# Reshaping a minibinder against HypA

The target is HypA, a bacterial hydrogenase maturation factor.

Target sequence: MHEMSLASALMEEIDRISRQNNILRIDEVELRIGVLKQVVPQVMEEAFRAVSLGTLAEGAILRQVEIGARALCEDCGMEFVPAPDDFLCPVCGKFSRNLLEGDEILLGSLTCVT

The site consists mostly of loops, where HypA presents nonpolar Pro82, Pro84, Phe87, Leu88, Phe95 and Leu99 among charged Asp85, Asp86 and Arg97. A target helix adds Val35 and Leu36.

The binder has 75 residues and meets this site with its first two helices. Nothing here has been tested in an assay: all structures and effects on binding are a model's predictions.

Starting binder: NEEKDERLLKYVRKMREEALSDPDLRERIKIWLKWLLEWVIKEGEARGISKEAKEELIEMIRELIELIEELIEED

Predicted starting complex, target first:
Amino acid sequence: MHEMSLASALMEEIDRISRQNNILRIDEVELRIGVLKQVVPQVMEEAFRAVSLGTLAEGAILRQVEIGARALCEDCGMEFVPAPDDFLCPVCGKFSRNLLEGDEILLGSLTCVT
Amino acid sequence: NEEKDERLLKYVRKMREEALSDPDLRERIKIWLKWLLEWVIKEGEARGISKEAKEELIEMIRELIELIEELIEED
């Protein structure tokens, strides 16, 4: 399951940060998710709940923030917002290799007790 | 409507041509095709795509994603 793999990776990062900062409990996790990751929020929440059982993040709120897509046309320098039904540069009509935002997943912040 | 149907069909054919001709774009086109596929399934009819075109688009996009995945694996 795509979301289960993402949740496991997130929990590993949380564990690493928590050890480095002597964190006792995590109350909330902000997760910033690019729209192109196609994460289903309810499935992601359930996956995180499962992987966090028995950890310092058990019971933590998972707050998911969507990051929209932005691309840069390498030929003309136009920055544009691609849509699902239109990924082409509006000036030159070419596909861009340079996606500035929308394909990432990032741990944004942790609300915690030390 | 028929104009929107034809526009999307042409768009998918263009993505196929680009993926076949430019290996550097294959991963990117695959990602965008998955995004388009979800949009067609969930939003296509509400945005004026006929049921016939929707079914054709879904089949074309899924086949194209599989083809691209094979091409990426072959180097």
């Amino acid at each position: 399951m795509h979301e289960m793999s993402l949740a496991s990776a997130l929990m590993e990062e949380i564990d690493r940060i928590s050890r480095q900062n002597n964190i006792l409990r995590i109350d909330e996790v902000e997760l910033r998710i690019g729209v192109l990751k196609q994460v289903v929020p309810q499935v992601m929440e359930e996956a995180f709940r499962a992987v966090s059982l028995g950890t310092l993040a058990e019971g933590a709120i998972l707050r998911q923030v969507e990051i929209g897509a932005r691309a840069l046309c390498e030929d003309c320098g136009m920055e544009f917002v691609p849509a699902p039904d239109d990924f082409l540069c509006p000036v030159c009509g070419k596909f861009s290799r340079n996606l500035l935002e929308g394909d990432e997943i990032l741990l944004g912040s942790l609300t915690c007790v030390t | 409507n028929e104009e929107k149907d034809e526009r999307l069909l042409k768009y998918v054919r263009k993505m196929r041509e680009e993926a076949l001709s430019d290996p550097d774009l294959r991963e990117r086109i695959k990602i965008w095709l998955k995004w388009l596929l979800e949009w067609v399934i969930k939003e296509g009819e509400a945005r004026g795509i006929s049921k016939e075109a929707k079914e054709e688009l879904i089949e074309m996009i899924r086949e194209l994603i599989e083809l691209i995945e094979e091409l990426i694996e072959e180097d």

## Candidate 1

What happens on changing binder lysine 14 to arginine, in helix 1?

Result: Predicted binding is essentially unchanged, and the working design keeps lysine. Lys14 rests against target Leu88. Arginine does too, while also reaching target Phe95 and hydrogen bonding to the Gly93 backbone, but these additions bring no clear benefit.

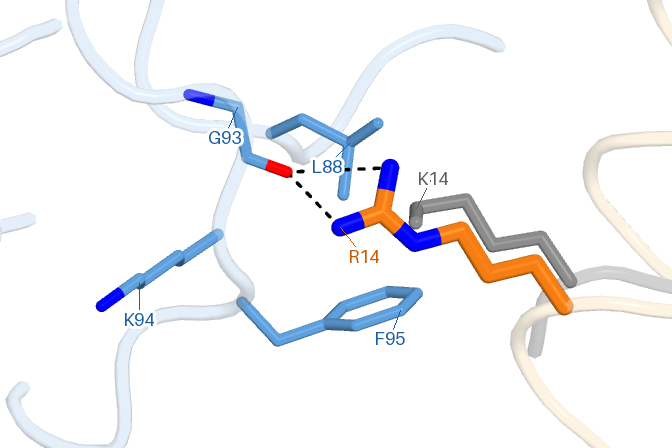
Lysine 14 to arginine, with the old side chain gray, the new one orange, and target Leu88, Gly93, Lys94 and Phe95 blue. Each close-up shows one of several predicted models, with close polar atoms joined by dashes; some don't hold up in repeat predictions, and the text doesn't count them.

## Candidate 2

What about leucine 8 to glutamate with glutamate 18 to arginine, both in helix 1?

Result: The predicted effect is strongly negative, and the pair is dropped. Binder Leu8 originally touches target Asp85, and Glu18 touches target Phe95. The variant cannot be placed reliably, so repulsion between Glu8 and Asp85 is only a possible explanation.

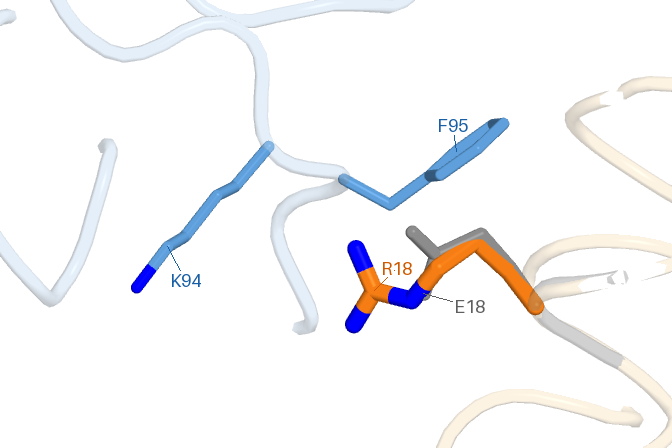
Glutamate 18 to arginine, overlaid on the earlier pose beside target Lys94 and Phe95.

## Candidate 3

How does glutamate 18 to valine fare alone?

Result: This candidate is far less likely to bind, by the model, and is set aside. Its pose is uncertain, so the fate of the contact with target Phe95 is unknown. Valine branches close to the backbone and may suit helix 1 poorly.

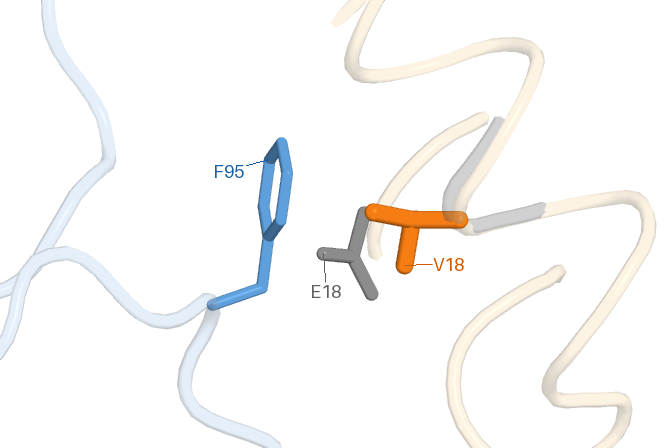
Glutamate 18 to valine, overlaid on the earlier pose beside target Phe95.

## Candidate 4

What follows from leucine 8 to phenylalanine in helix 1 and leucine 25 to isoleucine in helix 2?

Result: Predicted binding is reduced, so both leucines stay. Position 8 still touches target Asp85, and position 25 adds target Phe95 to its contact with Arg97. However, Asp85 loses its salt bridge to binder Arg7 and its contact with binder Leu36, which may outweigh the gain.

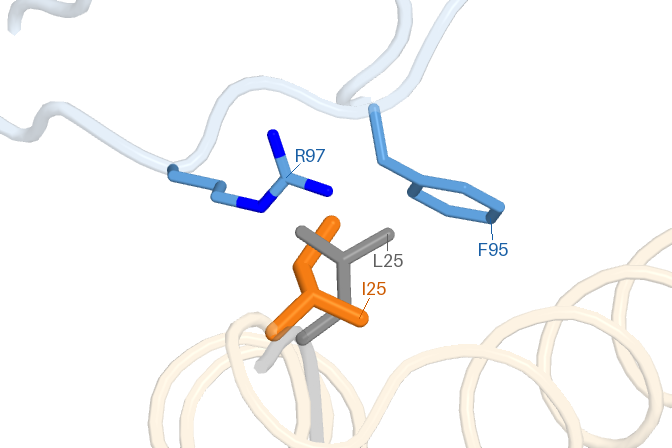
Leucine 25 to isoleucine, with target Phe95 and Arg97.

## Candidate 5

What does tyrosine 11 to leucine in helix 1 do alongside arginine 28 to threonine in helix 2?

Result: The pair is computed to be favorable, and both substitutions enter the working design. Tyr11 lies along target Asp85 through Leu88 and hydrogen bonds to the Phe87 backbone. Leucine gives up that bond and the aspartates, touching only nonpolar Phe87, Leu88 and Phe95. Position 28 shifts from target Leu99 to Arg97.

A better nonpolar match at 11 could help, as could removing a positive charge near Arg97, but the two effects cannot be separated.

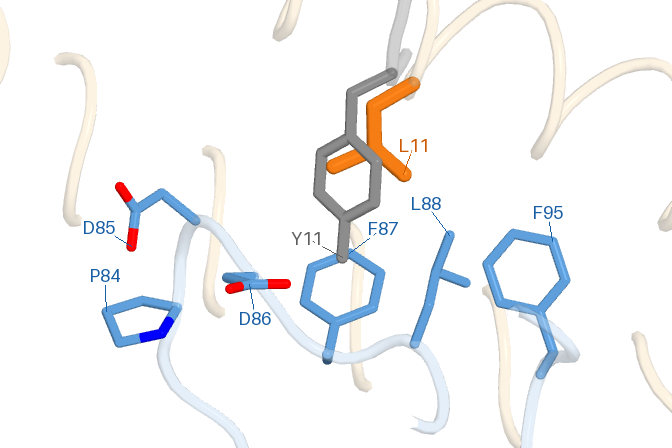
Tyrosine 11 to leucine, with target Pro84 through Leu88 and Phe95.

## Candidate 6

What if the substitution is glutamate 18 to alanine?

Result: The predicted effect is neutral, and glutamate stays. Alanine preserves the contact with target Phe95, so the acidic group appears dispensable. Alanine also favors helices, which fits the proposed explanation for valine, although the working design has changed since then.

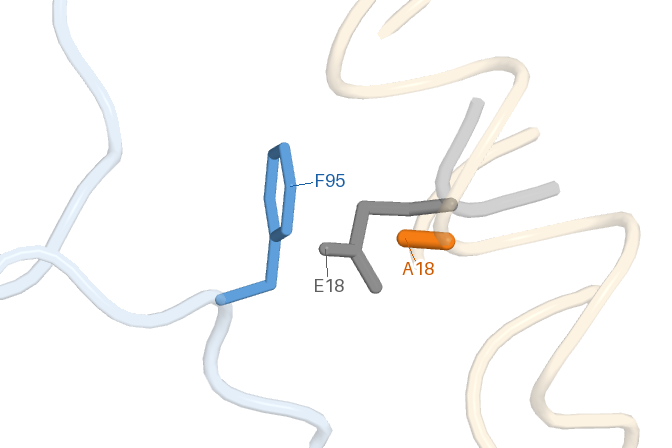
Glutamate 18 to alanine, with target Phe95.

## Candidate 7

How does the design respond to tryptophan 32 to phenylalanine, in helix 2?

Result: Predicted binding is improved, and Phe32 is carried forward. In the working design, tryptophan touches target Pro82, Phe87 and Leu99. The smaller ring keeps these and adds target Leu36 and Phe95, suggesting a better fit to this nonpolar patch. Phe95 also trades contacts with binder Leu11, Lys14 and Glu18 for Leu25, Thr28 and Ile29 on helix 2.

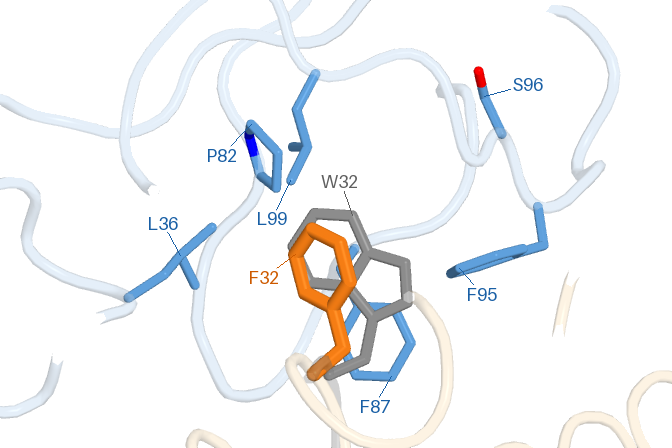
Tryptophan 32 to phenylalanine, among target Leu36, Pro82, Phe87, Phe95 and Leu99.

## Candidate 8

What comes of changing phenylalanine 32 to arginine?

Result: The substitution is computed to be unfavorable and is not kept. Arginine hydrogen bonds to the backbone of target Ser96 but loses target Leu36 and Pro82. That bond probably cannot repay the cost of placing a charge among nonpolar side chains.

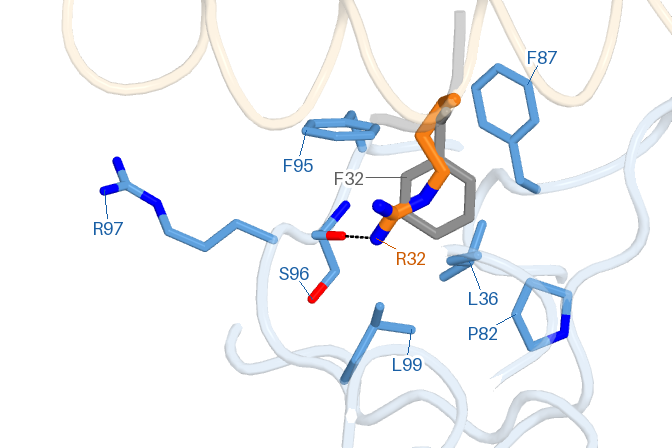
Phenylalanine 32 to arginine, with target Leu36, Pro82, Phe87, Phe95 and Ser96.

## Candidate 9

What is the effect of arginine 7 to asparagine, in helix 1?

Result: The candidate is about as likely to bind, by the model, and Arg7 remains. Arginine forms a salt bridge with target Asp85 and a hydrogen bond to its backbone, whereas the shorter asparagine makes no lasting contact. These bonds seem to add little, so the lost salt bridge alone is unlikely to explain candidate 4.

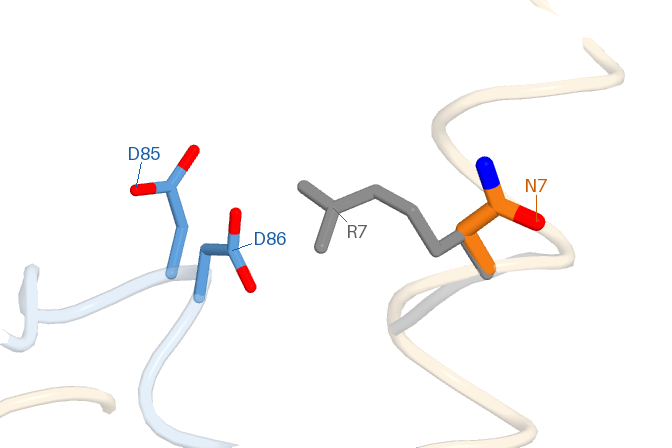
Arginine 7 to asparagine, with target Asp85 and Asp86.

## Candidate 10

How do lysine 14 to phenylalanine and methionine 15 to tyrosine fare together in helix 1?

Result: Predicted binding is greatly reduced, and neither is adopted. Position 14 extends from target Leu88 to Phe87 and Phe95, the rings that position 15 touches both before and after. Binder Leu11 loses Leu88, and binder Trp35 loses its backbone hydrogen bond to target Gln38. Two adjacent aromatic side chains may crowd the interface.

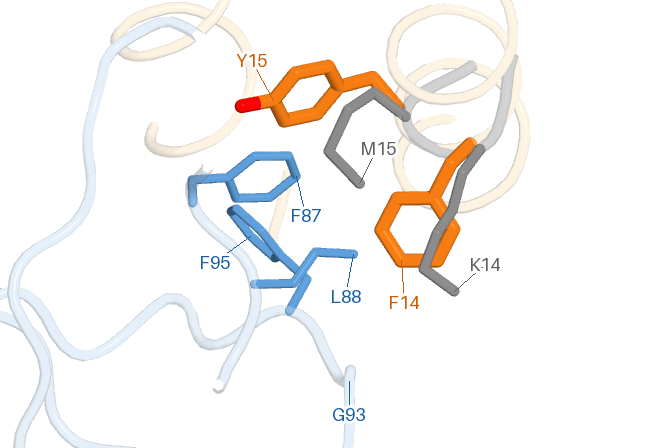
Lysine 14 to phenylalanine and methionine 15 to tyrosine, with target Phe87, Leu88, Gly93 and Phe95.

## Candidate 11

What about arginine 7 to tyrosine in helix 1 with isoleucine 29 to phenylalanine in helix 2?

Result: The predicted effect is negative, so the working design stands. Position 7 exchanges its bonds to target Asp85 for a hydrogen bond to Asp86. Position 29 still touches target Phe95, but binder Thr28 loses that ring and binder Phe32 loses target Leu36. The added bulk may disturb nearby packing, though neither substitution is isolated.

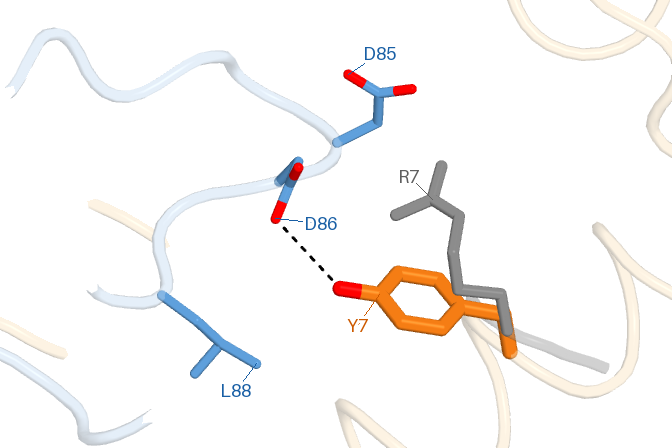
Arginine 7 to tyrosine, with target Asp85, Asp86 and Leu88.

## Candidate 12

What happens on changing binder leucine 36 to lysine, in helix 2?

Result: This is computed to be highly unfavorable, and leucine stays. Leucine sits against target Pro84, Asp85 and Phe87. Lysine keeps Phe87 and hydrogen bonds to the Pro84 backbone, but forms no salt bridge with Asp85. Despite the nearby acid, this spot seems to prefer a nonpolar side chain.

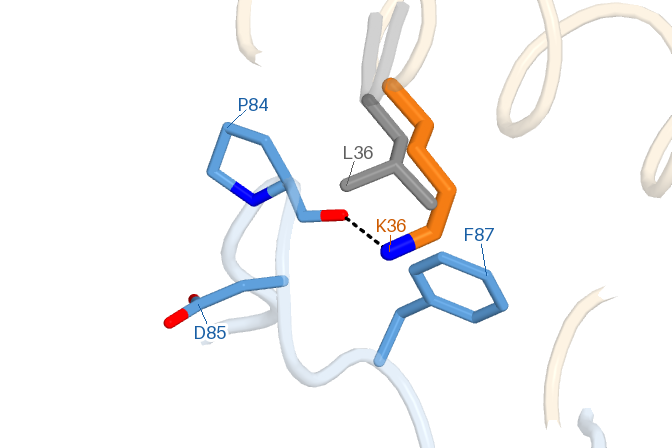
Binder leucine 36 to lysine, with target Pro84, Asp85 and Phe87.

## Candidate 13

What does phenylalanine 32 to methionine do?

Result: Predicted binding is about the same, and Phe32 is retained. Methionine keeps target Leu36, Pro82, Phe87 and Phe95, while binder Thr28 takes over the contact with target Leu99. A flexible nonpolar chain can apparently stand in for the ring.

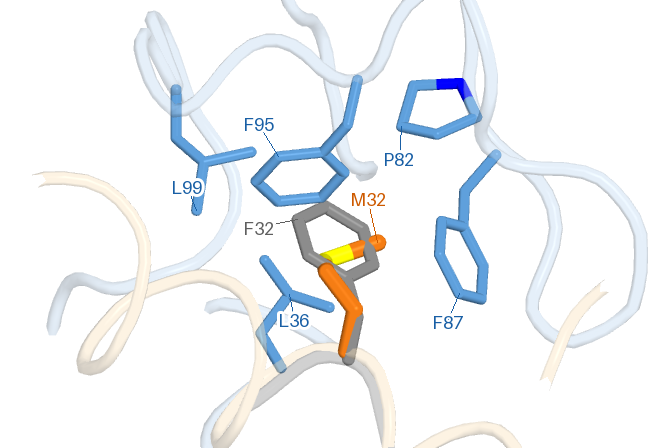
Phenylalanine 32 to methionine, among target Leu36, Pro82, Phe87, Phe95 and Leu99.

## Candidate 14

How does binder leucine 36 to methionine compare?

Result: The substitution is computed to be neutral and is not carried forward. Methionine loses target Asp85 but still covers Pro84 and Phe87. Set beside the lysine result, this suggests that nonpolar character matters more here than exact shape.

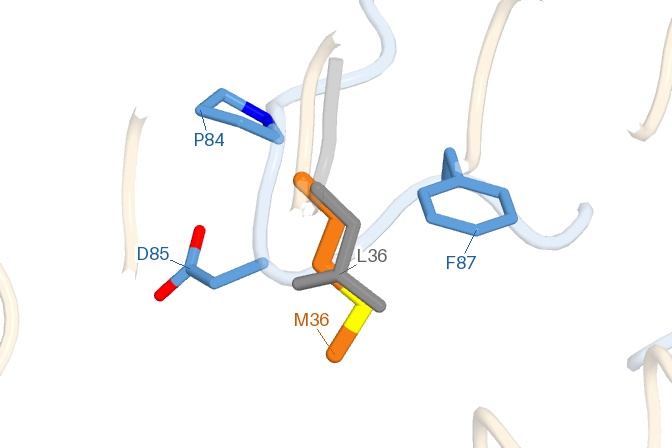
Binder leucine 36 to methionine, with target Pro84, Asp85 and Phe87.

## Candidate 15

What follows from phenylalanine 32 to glutamine with glutamate 38 to glycine, both in helix 2?

Result: The candidate is much less likely to bind, by the model, and is discarded. Gln32 keeps target Phe87 and Phe95 but loses target Leu36, Pro82 and Leu99. Binder position 38 only grazes target Gln38 in either form. A polar group at 32 may fit poorly, and glycine may loosen the helix; either or both could be responsible.

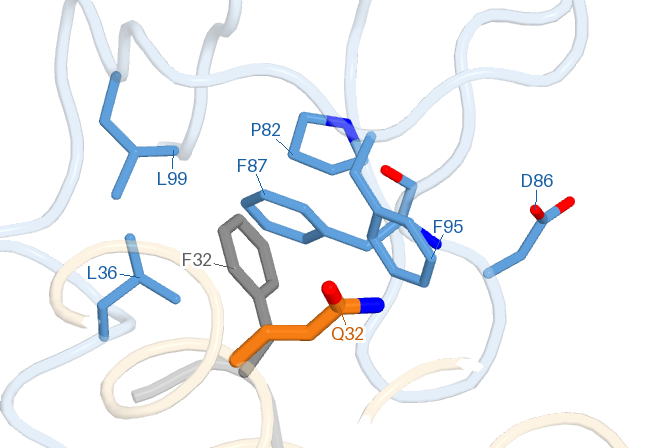
Phenylalanine 32 to glutamine, with target Leu36, Pro82, Phe87, Phe95 and Leu99.

## Candidate 16

What if leucine 25 to glutamine accompanies phenylalanine 32 to tyrosine?

Result: The predicted effect is negligible, leaving the working design as it is. Gln25 touches target Phe95 and Arg97, as leucine does. Tyr32 loses target Leu36 but keeps the rest of the patch, and binder Thr28 gains a hydrogen bond to the Arg97 backbone. Retaining the ring may make the added hydroxyl tolerable.

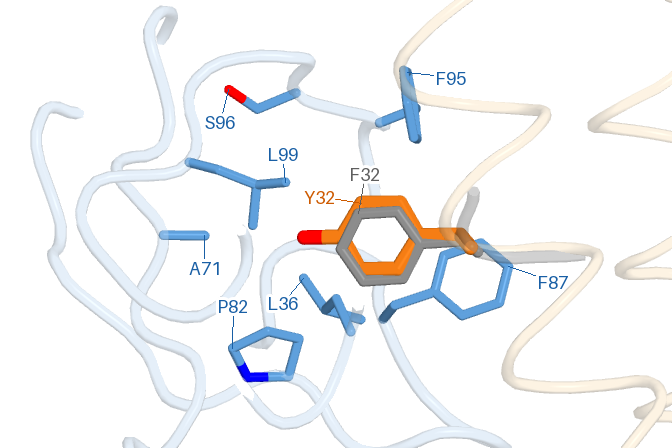
Phenylalanine 32 to tyrosine, with target Leu36, Pro82, Phe87, Phe95 and Leu99.

## Candidate 17

What is the effect of lysine 14 to histidine?

Result: Predicted binding is effectively unchanged, and lysine stays. Where lysine rests on target Leu88, histidine only brushes Leu88 and Gly93. As with arginine, the contacts shift without consequence, suggesting a minor role for this position.

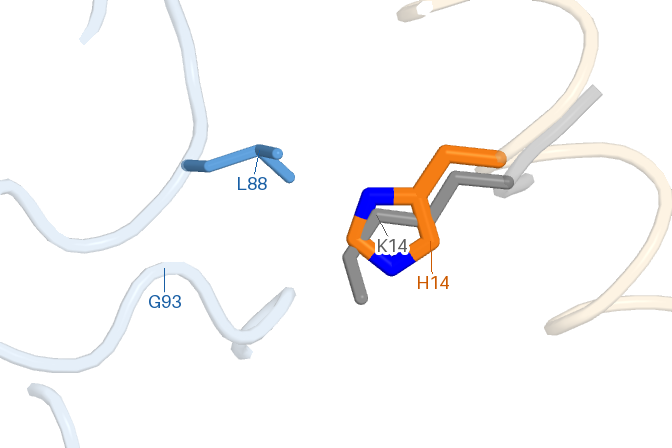
Lysine 14 to histidine, with target Leu88 and Gly93.

## Candidate 18

How does methionine 15 to tyrosine in helix 1 fare with tryptophan 35 to leucine in helix 2?

Result: The pair is computed to be strongly unfavorable and is dropped. Binder Met15 touches target Phe87 and Phe95, while Trp35 spans target Val35, Leu36, Gln38 and Pro82 through Pro84. No dependable pose emerges for the variant. Leucine may be too small for that span, but Tyr15 also appears in candidate 10 and could contribute to both losses.

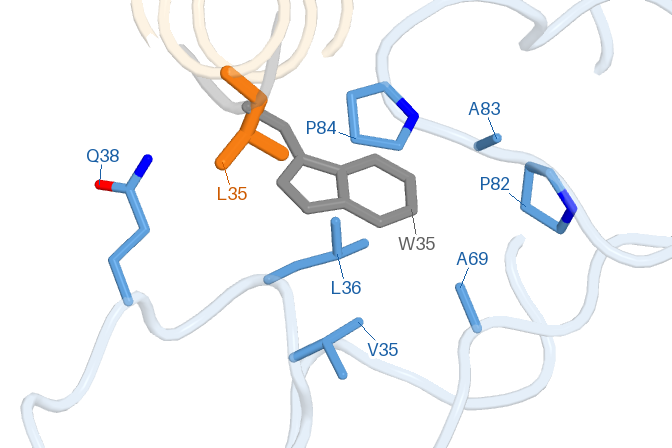
Tryptophan 35 to leucine, overlaid on the earlier pose with target Val35, Leu36, Gln38 and Pro82 through Pro84.

## The resulting design

Candidate 7 is the best overall, combining tyrosine 11 to leucine, arginine 28 to threonine and tryptophan 32 to phenylalanine. Its predicted binding is greatly improved over the start, and its interface is modelled with confidence.

Final binder: NEEKDERLLKLVRKMREEALSDPDLRETIKIFLKWLLEWVIKEGEARGISKEAKEELIEMIRELIELIEELIEED

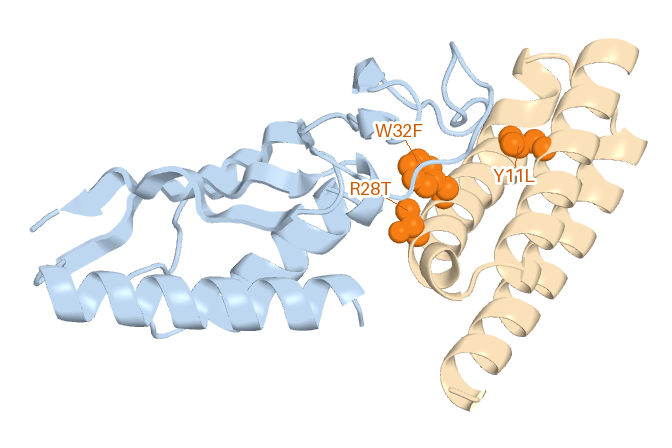
The final complex, with HypA pale blue, the binder pale orange and the substituted side chains as orange spheres.

## What does HypA want from a binder?

The predictions favor a fitted nonpolar surface around target Phe87 and Phe95. At binder position 32, phenylalanine does better than tryptophan, with methionine comparable and tyrosine tolerated in a pair. Binder position 36 suits leucine or methionine, and Leu11 and Thr28 are favored together. Binder Met15 and Trp35 look worth preserving, although they are altered only in pairs. Positions 7 and 14 accept some polar replacements, and extra hydrogen bonds alone promise no gain.

The predictions argue against positive charge at binder positions 32 and 36, and against valine at 18. With less certainty about the individual cause, they also disfavor Gln32 with Gly38 and the pairs that add aromatic bulk at 7, 8, 14, 15 or 29.